Nanobody mutants against an eL8/eL30/eS12/Gadd45 domain protein

The target is the ribosomal protein eL8/eL30/eS12/Gadd45 domain-containing protein from Gemmatimonadota.

Target sequence: MIGMDAAQQRKLVGLIGLGVRGRGAIIGVQQVREAARRGKLHLAIAAPDASSNSLEKVLPLLHARGITVVAGPSAVELGSAAGREATAVIGIVDKGLAKGIRALSLGPMPDTRRDGEELG

Starting nanobody, with residues counted sequentially from 1: QVQLVESGGGLVQSGDSLRLSCTASGRTYFANVMGWYRQAPGKRRELVADILNDGIANYADSVKGRFTISRDNTKDTVYLQMNSLKPEDTAVYYCNARNVLKGRDYWGKGTQVTVSS

The predicted pose of the binder on its target:
Amino acid sequence: MIGMDAAQQRKLVGLIGLGVRGRGAIIGVQQVREAARRGKLHLAIAAPDASSNSLEKVLPLLHARGITVVAGPSAVELGSAAGREATAVIGIVDKGLAKGIRALSLGPMPDTRRDGEELG
Amino acid sequence: QVQLVESGGGLVQSGDSLRLSCTASGRTYFANVMGWYRQAPGKRRELVADILNDGIANYADSVKGRFTISRDNTKDTVYLQMNSLKPEDTAVYYCNARNVLKGRDYWGKGTQVTVSS
């Protein structure tokens, strides 16, 4: 499967909610940046519809720190999962939770049988 | 957005080693997954190995134990160390980077690896 289907997205939202309630997740660009700098961040979830401005404030730091970023739902849905308004990014500080989210978000086997994929 | 340049291919004998490098440029922080694919004549392109930002790697069964992928995010470079090469490893090797937020792949132009008996 290419990308995350609706059932997988619902599972992701549920895991995020668990993380927020259990203090395994942190919310927002500034808090995610701070956690990344402290070495506390194991994974980040970014809303694909977040503004370039918001993403560019956080993605370069996450990349430099070797933190995996996965696609989340929309910013509105990501915020709702955390009990907040629209949110561009959520960071995962609990290692077990990050592992579960990463496994859910990698999609199908990185399958070379995706025959329609353009070769560059 | 992301450009990829491979190097390190060549002609070697069976049992030899080669190290491939791929350097990314542009907006490389969108490249959440990087990896190597290969395509032999008359065959479909297949995954060899890929690696996440955090260093977690996956390998095709045919290369496990012989090939090692690694990445250096500060240099935006991914490496493929290929040991105990076999003639069946002969292929064009392509670097790939994936932007999972936009569902986009970026590809290098490939580097030829030829393993003679």

Every structure here is a computed model, and whether a substitution strengthens or weakens binding is likewise a computational prediction that no measurement has confirmed.

1. The first mutant carries three substitutions in the starting design, R27F, Y29R and N96L, and is much less likely to bind, by the model. In the starting design, binder Arg27 in CDR1 forms a salt bridge with target Glu56. Its neighbor Tyr29 lies against target Glu56, Leu59, Pro60 and His63 and hydrogen-bonds to Glu56. Binder Asn96, in CDR3, has no steady contact with the target. The mutant has no trustworthy predicted pose, so its new contacts cannot be read. Losing the charge at 27 and the ring at 29 may both matter, but the three changes cannot be separated. The starting design remains the current lead.

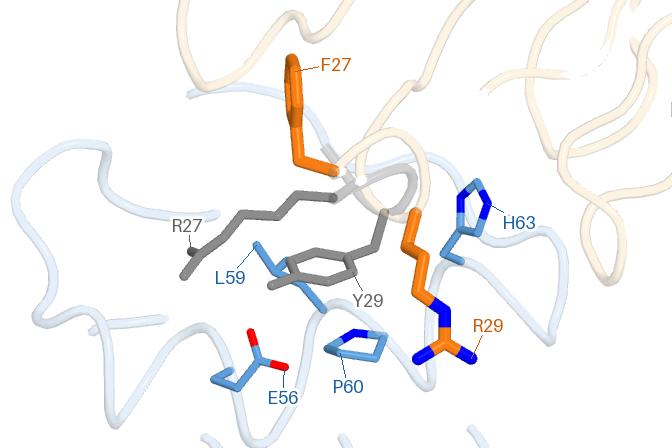
Close-up of R27F and Y29R, with the old side chains in gray, the new ones in orange, and target Glu56, Leu59, Pro60 and His63 in blue. Here and below, any dashes link polar atoms that lie close in one sampled model; the text follows the consensus of the predictions, so the two can differ.

2. Y29I, alone in the starting design, is predicted to be very harmful. It removes the CDR1 tyrosine that covers target Glu56, Leu59, Pro60 and His63 and hydrogen-bonds to Glu56. Isoleucine keeps some greasy bulk but has neither an aromatic ring nor a hydroxyl group, and the model no longer settles on a binding pose. The likely inference is that hydrophobicity alone does not replace tyrosine here. The current lead is unchanged.

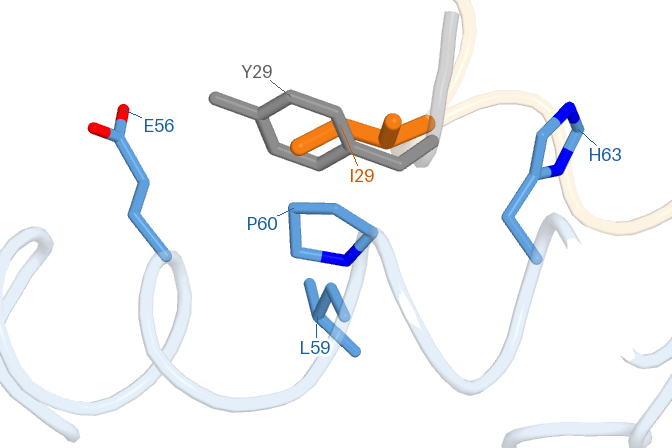
Close-up of Y29I with target Glu56, Leu59, Pro60 and His63.

3. R27Y is computed to be strongly unfavorable as a single substitution. Binder Arg27 sits in CDR1, where its positive charge pairs with the negative charge of target Glu56. Tyrosine is large and polar enough to hydrogen-bond, but it is uncharged and cannot form that salt bridge. No reliable pose emerges for the mutant, which suggests that the charge pair is worth more than an added ring. The starting design stays the current lead.

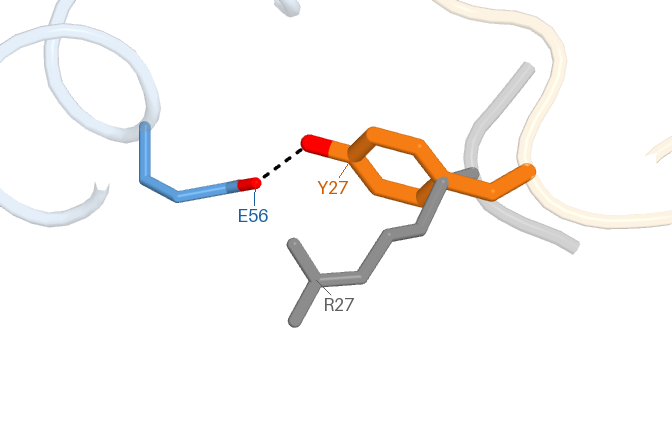
Close-up of R27Y with target Glu56.

4. With R98W, the modelled interface deteriorates badly. Binder Arg98 lies in CDR3 and makes no steady contact with the target in the current lead, so there is no obvious interaction to lose. The mutant nevertheless lacks a pose the model trusts. Tryptophan is bulky, uncharged and largely hydrophobic, and may fit poorly in this loop, but the contacts do not establish why it fails. The substitution is dropped.

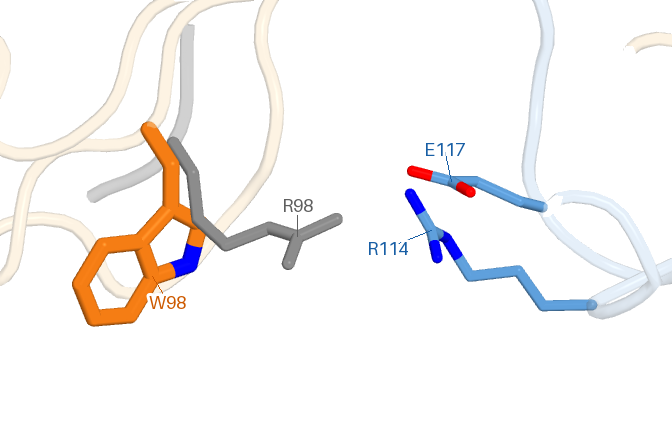
Close-up of R98W, laid onto the earlier design's pose, with target Arg114 and Glu117.

5. N32Y, D50E and R98Y enter together, and this mutant is much less likely to bind, by the model. Before the change, binder Asn32 in CDR1 only grazes target Val69, while Asp50 in CDR2 and Arg98 in CDR3 have no steady target contact. The prediction gives no dependable pose for the triple mutant. Two of the substitutions add large aromatic rings and the third lengthens an acidic side chain, so crowding is a possible cause, but no single change can be blamed. The current lead is still the starting design.

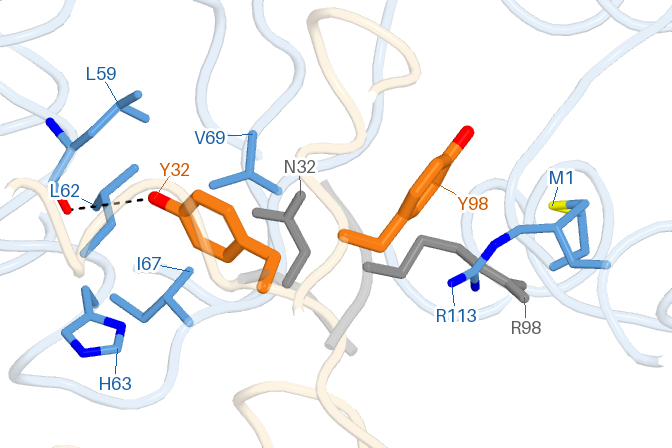
Close-up of N32Y and R98Y, with target residues including Met1, Leu59, His63, Ile67 and Val69.

6. K102W is predicted to be harmful, though less drastically than the mutants above. Binder Lys102, in CDR3, uses its side chain to hydrogen-bond to the backbone of target Pro48. Tryptophan makes only slight contact with Pro48, and the pose shifts. Binder Asn53 gains a hydrogen bond to target Thr68, while binder Trp107 loses its packing against target Leu119. A plausible reading is that this spot suits a long, positively charged side chain better than a bulky ring. Lys102 is kept.

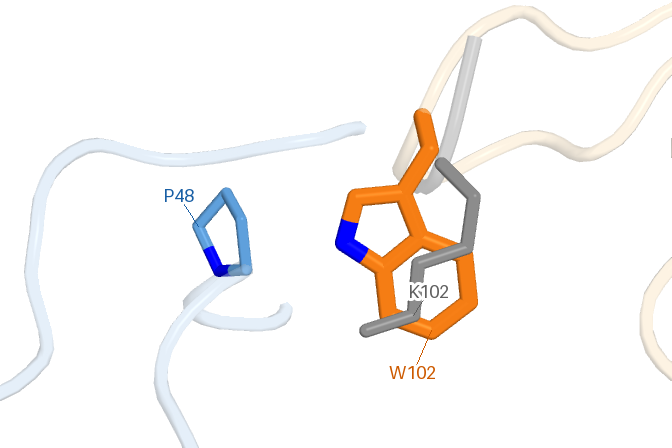
Close-up of K102W, with the old binder laid onto the new pose, and target Pro48.

7. F30W makes the design more likely to bind, by the model. In CDR1, binder Phe30 rests on target Leu59 alone. Tryptophan at the same position reaches target Ser52, Leu55, Glu56 and Leu59, and also hydrogen-bonds to Glu56. Its larger aromatic surface and its polar NH group probably account for the gain, since phenylalanine has no hydrogen-bonding group in its side chain. The substitution is carried forward, and the current lead now has Trp30.

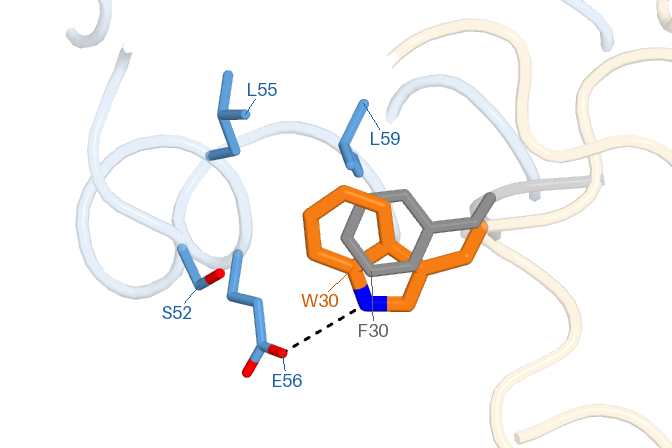
Close-up of F30W with target Ser52, Leu55, Glu56 and Leu59.

8. Y29S, tested in the Trp30 background, is predicted to be very harmful. In this lead, binder Tyr29 still covers target Glu56, Leu59, Pro60 and His63, although its earlier hydrogen bond to Glu56 is no longer listed. Serine keeps a hydroxyl group but loses the ring and most of the bulk. The model offers no confident placement for the mutant, so the broad packing surface of tyrosine seems to be what serine cannot supply. The current lead does not change.

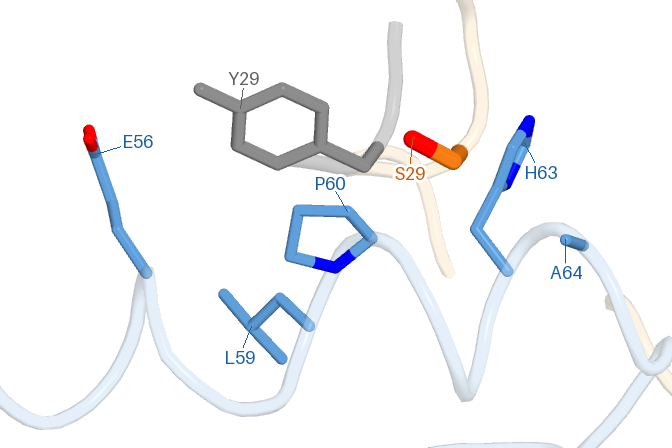
Close-up of Y29S, laid onto the earlier design's pose, with target Glu56, Leu59, Pro60, His63 and Ala64.

9. Y29P is computed to be strongly unfavorable. The position is again the CDR1 tyrosine packed against target Glu56, Leu59, Pro60 and His63. Proline is small, has no aromatic ring and restricts the backbone, which could also disturb the loop. With no credible pose for the mutant, the loss of side-chain packing cannot be told apart from a change in loop shape. Tyr29 remains in the current lead.

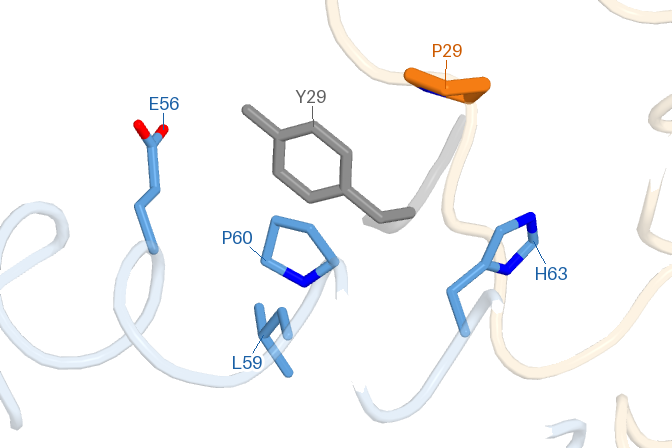
Close-up of Y29P, laid onto the earlier design's pose, with target Glu56, Leu59, Pro60 and His63.

10. N32S is predicted to be harmless, leaving binding about where it was. Binder residue 32 in CDR1 just brushes target Val69, whether it is asparagine or serine. The pose does move: binder Arg98 gains packing against target Met109, while binder Trp30 loses its contacts with target Ser52 and Glu56. Replacing one small polar residue with another at the edge of the contact area probably matters little. With no gain to justify a change, the current lead keeps Asn32.

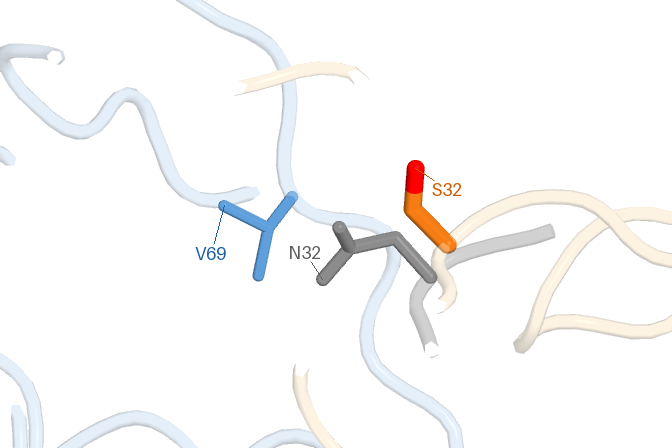
Close-up of N32S with target Val69.

11. With Y29K, the modelled interface deteriorates severely. Lysine replaces the CDR1 tyrosine that lies across target Glu56, Leu59, Pro60 and His63. Its positive charge might look suited to the nearby glutamate, yet the model reaches no convincing pose. The inference is that a flexible charged chain does not make up for the lost aromatic surface. The current lead retains Tyr29.

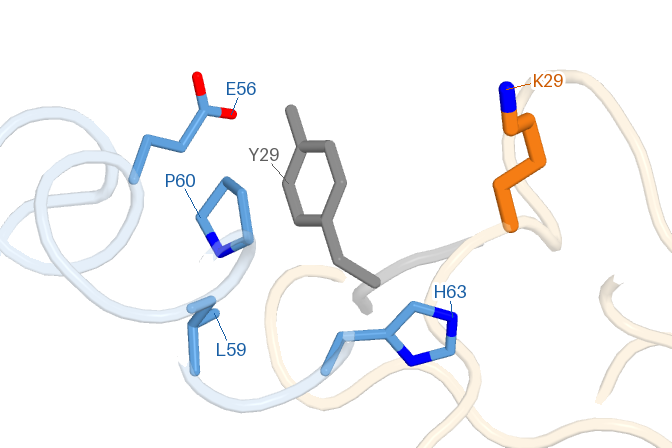
Close-up of Y29K, laid onto the earlier design's pose, with target Glu56, Leu59, Pro60 and His63.

12. K102R is predicted to be helpful. Binder Lys102 in CDR3 hydrogen-bonds to the backbone of target Pro48. Arginine preserves that bond and adds others, to the backbone of target Ala50 and to target Ser52. Binder Leu101 next to it also gains packing against target Leu59. Arginine keeps the positive charge but offers more hydrogen-bonding groups than lysine, which likely explains the improvement. The current lead now carries Trp30 and Arg102.

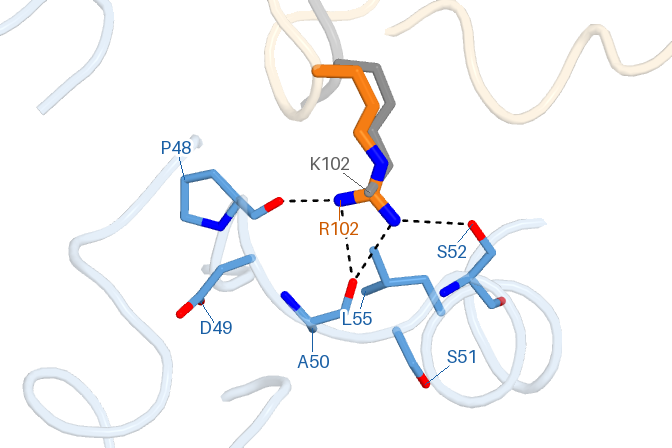
Close-up of K102R with target residues including Pro48, Ala50, Ser51 and Ser52.

13. R27I, D54P and I56S are introduced together, and the combination is computed to be strongly unfavorable. Binder Arg27 holds its salt bridge with target Glu56. In CDR2, binder Asp54 forms a salt bridge with target Arg102 and hydrogen bonds with target Gly66 and Thr68, and binder Ile56 packs against the same target arginine. The mutant yields no pose worth trusting. Removing two charged side chains at once is a reasonable suspect, but the share of each substitution is unknown. None is kept.

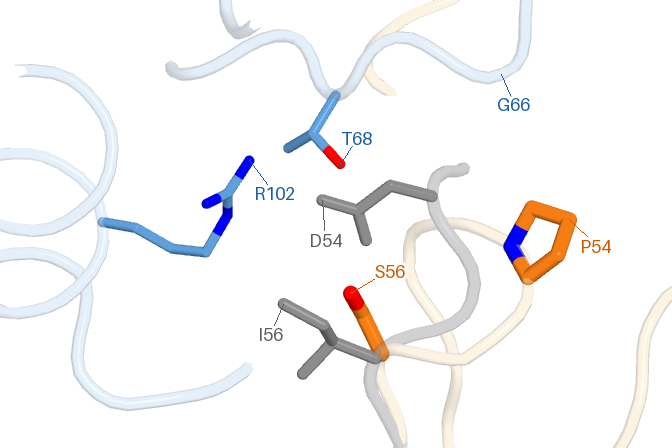
Close-up of D54P and I56S, laid onto the earlier design's pose, with target Gly66, Thr68 and Arg102.

14. N53T is about neutral, predicted to be neither helpful nor harmful. Binder Asn53 in CDR2 touches target Gly66 and Ile67, and its side chain hydrogen-bonds to the backbone of Ile67. Threonine keeps the packing but loses the hydrogen bond. That bond therefore seems to contribute little in the model, perhaps because the two small polar residues fill similar space. The current lead keeps Asn53.

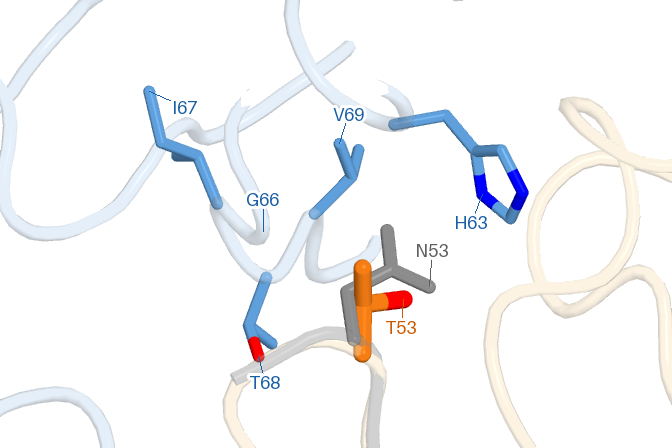
Close-up of N53T with target His63, Gly66, Ile67, Thr68 and Val69.

15. A31V, D50L and R98Q arrive as a set, and with them the modelled interface improves. Binder residue 31 in CDR1 only skims target His63 before and after. In CDR2, Asp50 rests on target Pro108, whereas Leu50 packs against target Met109. In CDR3, Arg98 makes only marginal contact with target Met109, Pro110 and Asp111; Gln98 packs against target Met1 and hydrogen-bonds to the backbone of Ile2. The pose shifts, and binder Val33 and Asp105 gain contacts with target Ile2 and Met1, respectively. Leucine next to methionine is a sensible hydrophobic match, but the gain belongs to the set. All three substitutions join the current lead.

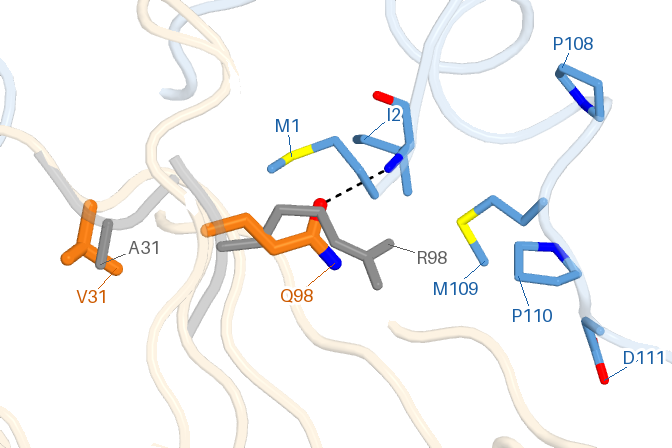
Close-up of A31V and R98Q with target residues including Met1, Ile2, Met109 and Pro110.

16. T28Y leaves the design much less likely to bind, by the model. Binder Thr28, in CDR1, is barely in contact with target His63. Tyrosine packs against that histidine, and the neighboring binder Tyr29 gains a hydrogen bond to target Glu56. Judged by these contacts alone, the mutant should look better, so they do not explain the result. The current lead keeps Thr28.

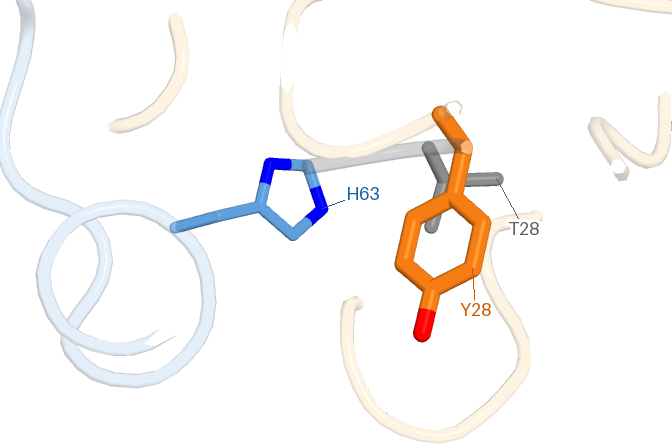
Close-up of T28Y with target His63.

17. R102L is predicted to be very harmful. Binder Arg102 hydrogen-bonds to the backbones of target Pro48 and Ala50 and to target Ser52. Leucine cannot form side-chain hydrogen bonds and has no steady target contact here. Nearby, binder Trp30 loses its packing against target Ser52 and Glu56, and Leu101 loses target Leu59. Two gains elsewhere, including a hydrogen bond from binder Tyr29 to target Glu56, do not compensate. The result fits a need for a polar, positively charged side chain. Arg102 stays.

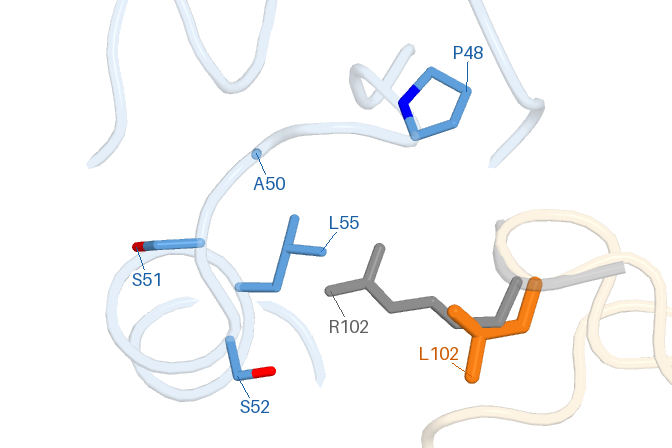
Close-up of R102L with target Pro48, Ala50, Ser51, Ser52 and Leu55.

The best design overall is the lead from mutant 15, which combines F30W, A31V, D50L, R98Q and K102R. It is much more likely to bind than the starting design, by the model.

Final nanobody: QVQLVESGGGLVQSGDSLRLSCTASGRTYWVNVMGWYRQAPGKRRELVALILNDGIANYADSVKGRFTISRDNTKDTVYLQMNSLKPEDTAVYYCNAQNVLRGRDYWGKGTQVTVSS

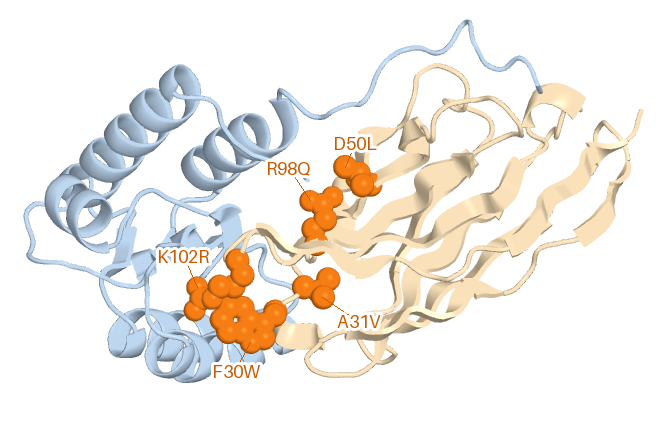
The whole final complex, with the target in pale blue, the binder in pale orange, and the side chains that differ from the start as orange spheres.

What this target wants from a binder

The predictions favor a CDR1 that combines aromatic surface with one positive charge around target Glu56 and Leu59. Position 29 calls for tyrosine: isoleucine, serine, proline and lysine each fail alone, and arginine fails within a set. Position 30 favors tryptophan over phenylalanine. Position 27 favors arginine, which pairs with Glu56; tyrosine fails there alone, while phenylalanine and isoleucine fail only in company.

In CDR3, position 102 favors a long, positively charged side chain that can hydrogen-bond around target Pro48, Ala50 and Ser52. Arginine does better than lysine, while tryptophan and leucine are both worse. At position 98, the predictions speak against tryptophan; glutamine appears in a successful set, so its own value is uncertain. The same doubt applies to leucine at 50, near target Met109, and valine at 31.

In CDR2, Asp54 is worth keeping for its charge pairing with target Arg102, although its loss was tested only alongside other changes. Positions 32 and 53 tolerate small polar swaps. The main things to avoid are losing the ring at 29, removing the charge at 27 or 102, and adding bulk at 28 or 98, even where a new contact looks attractive.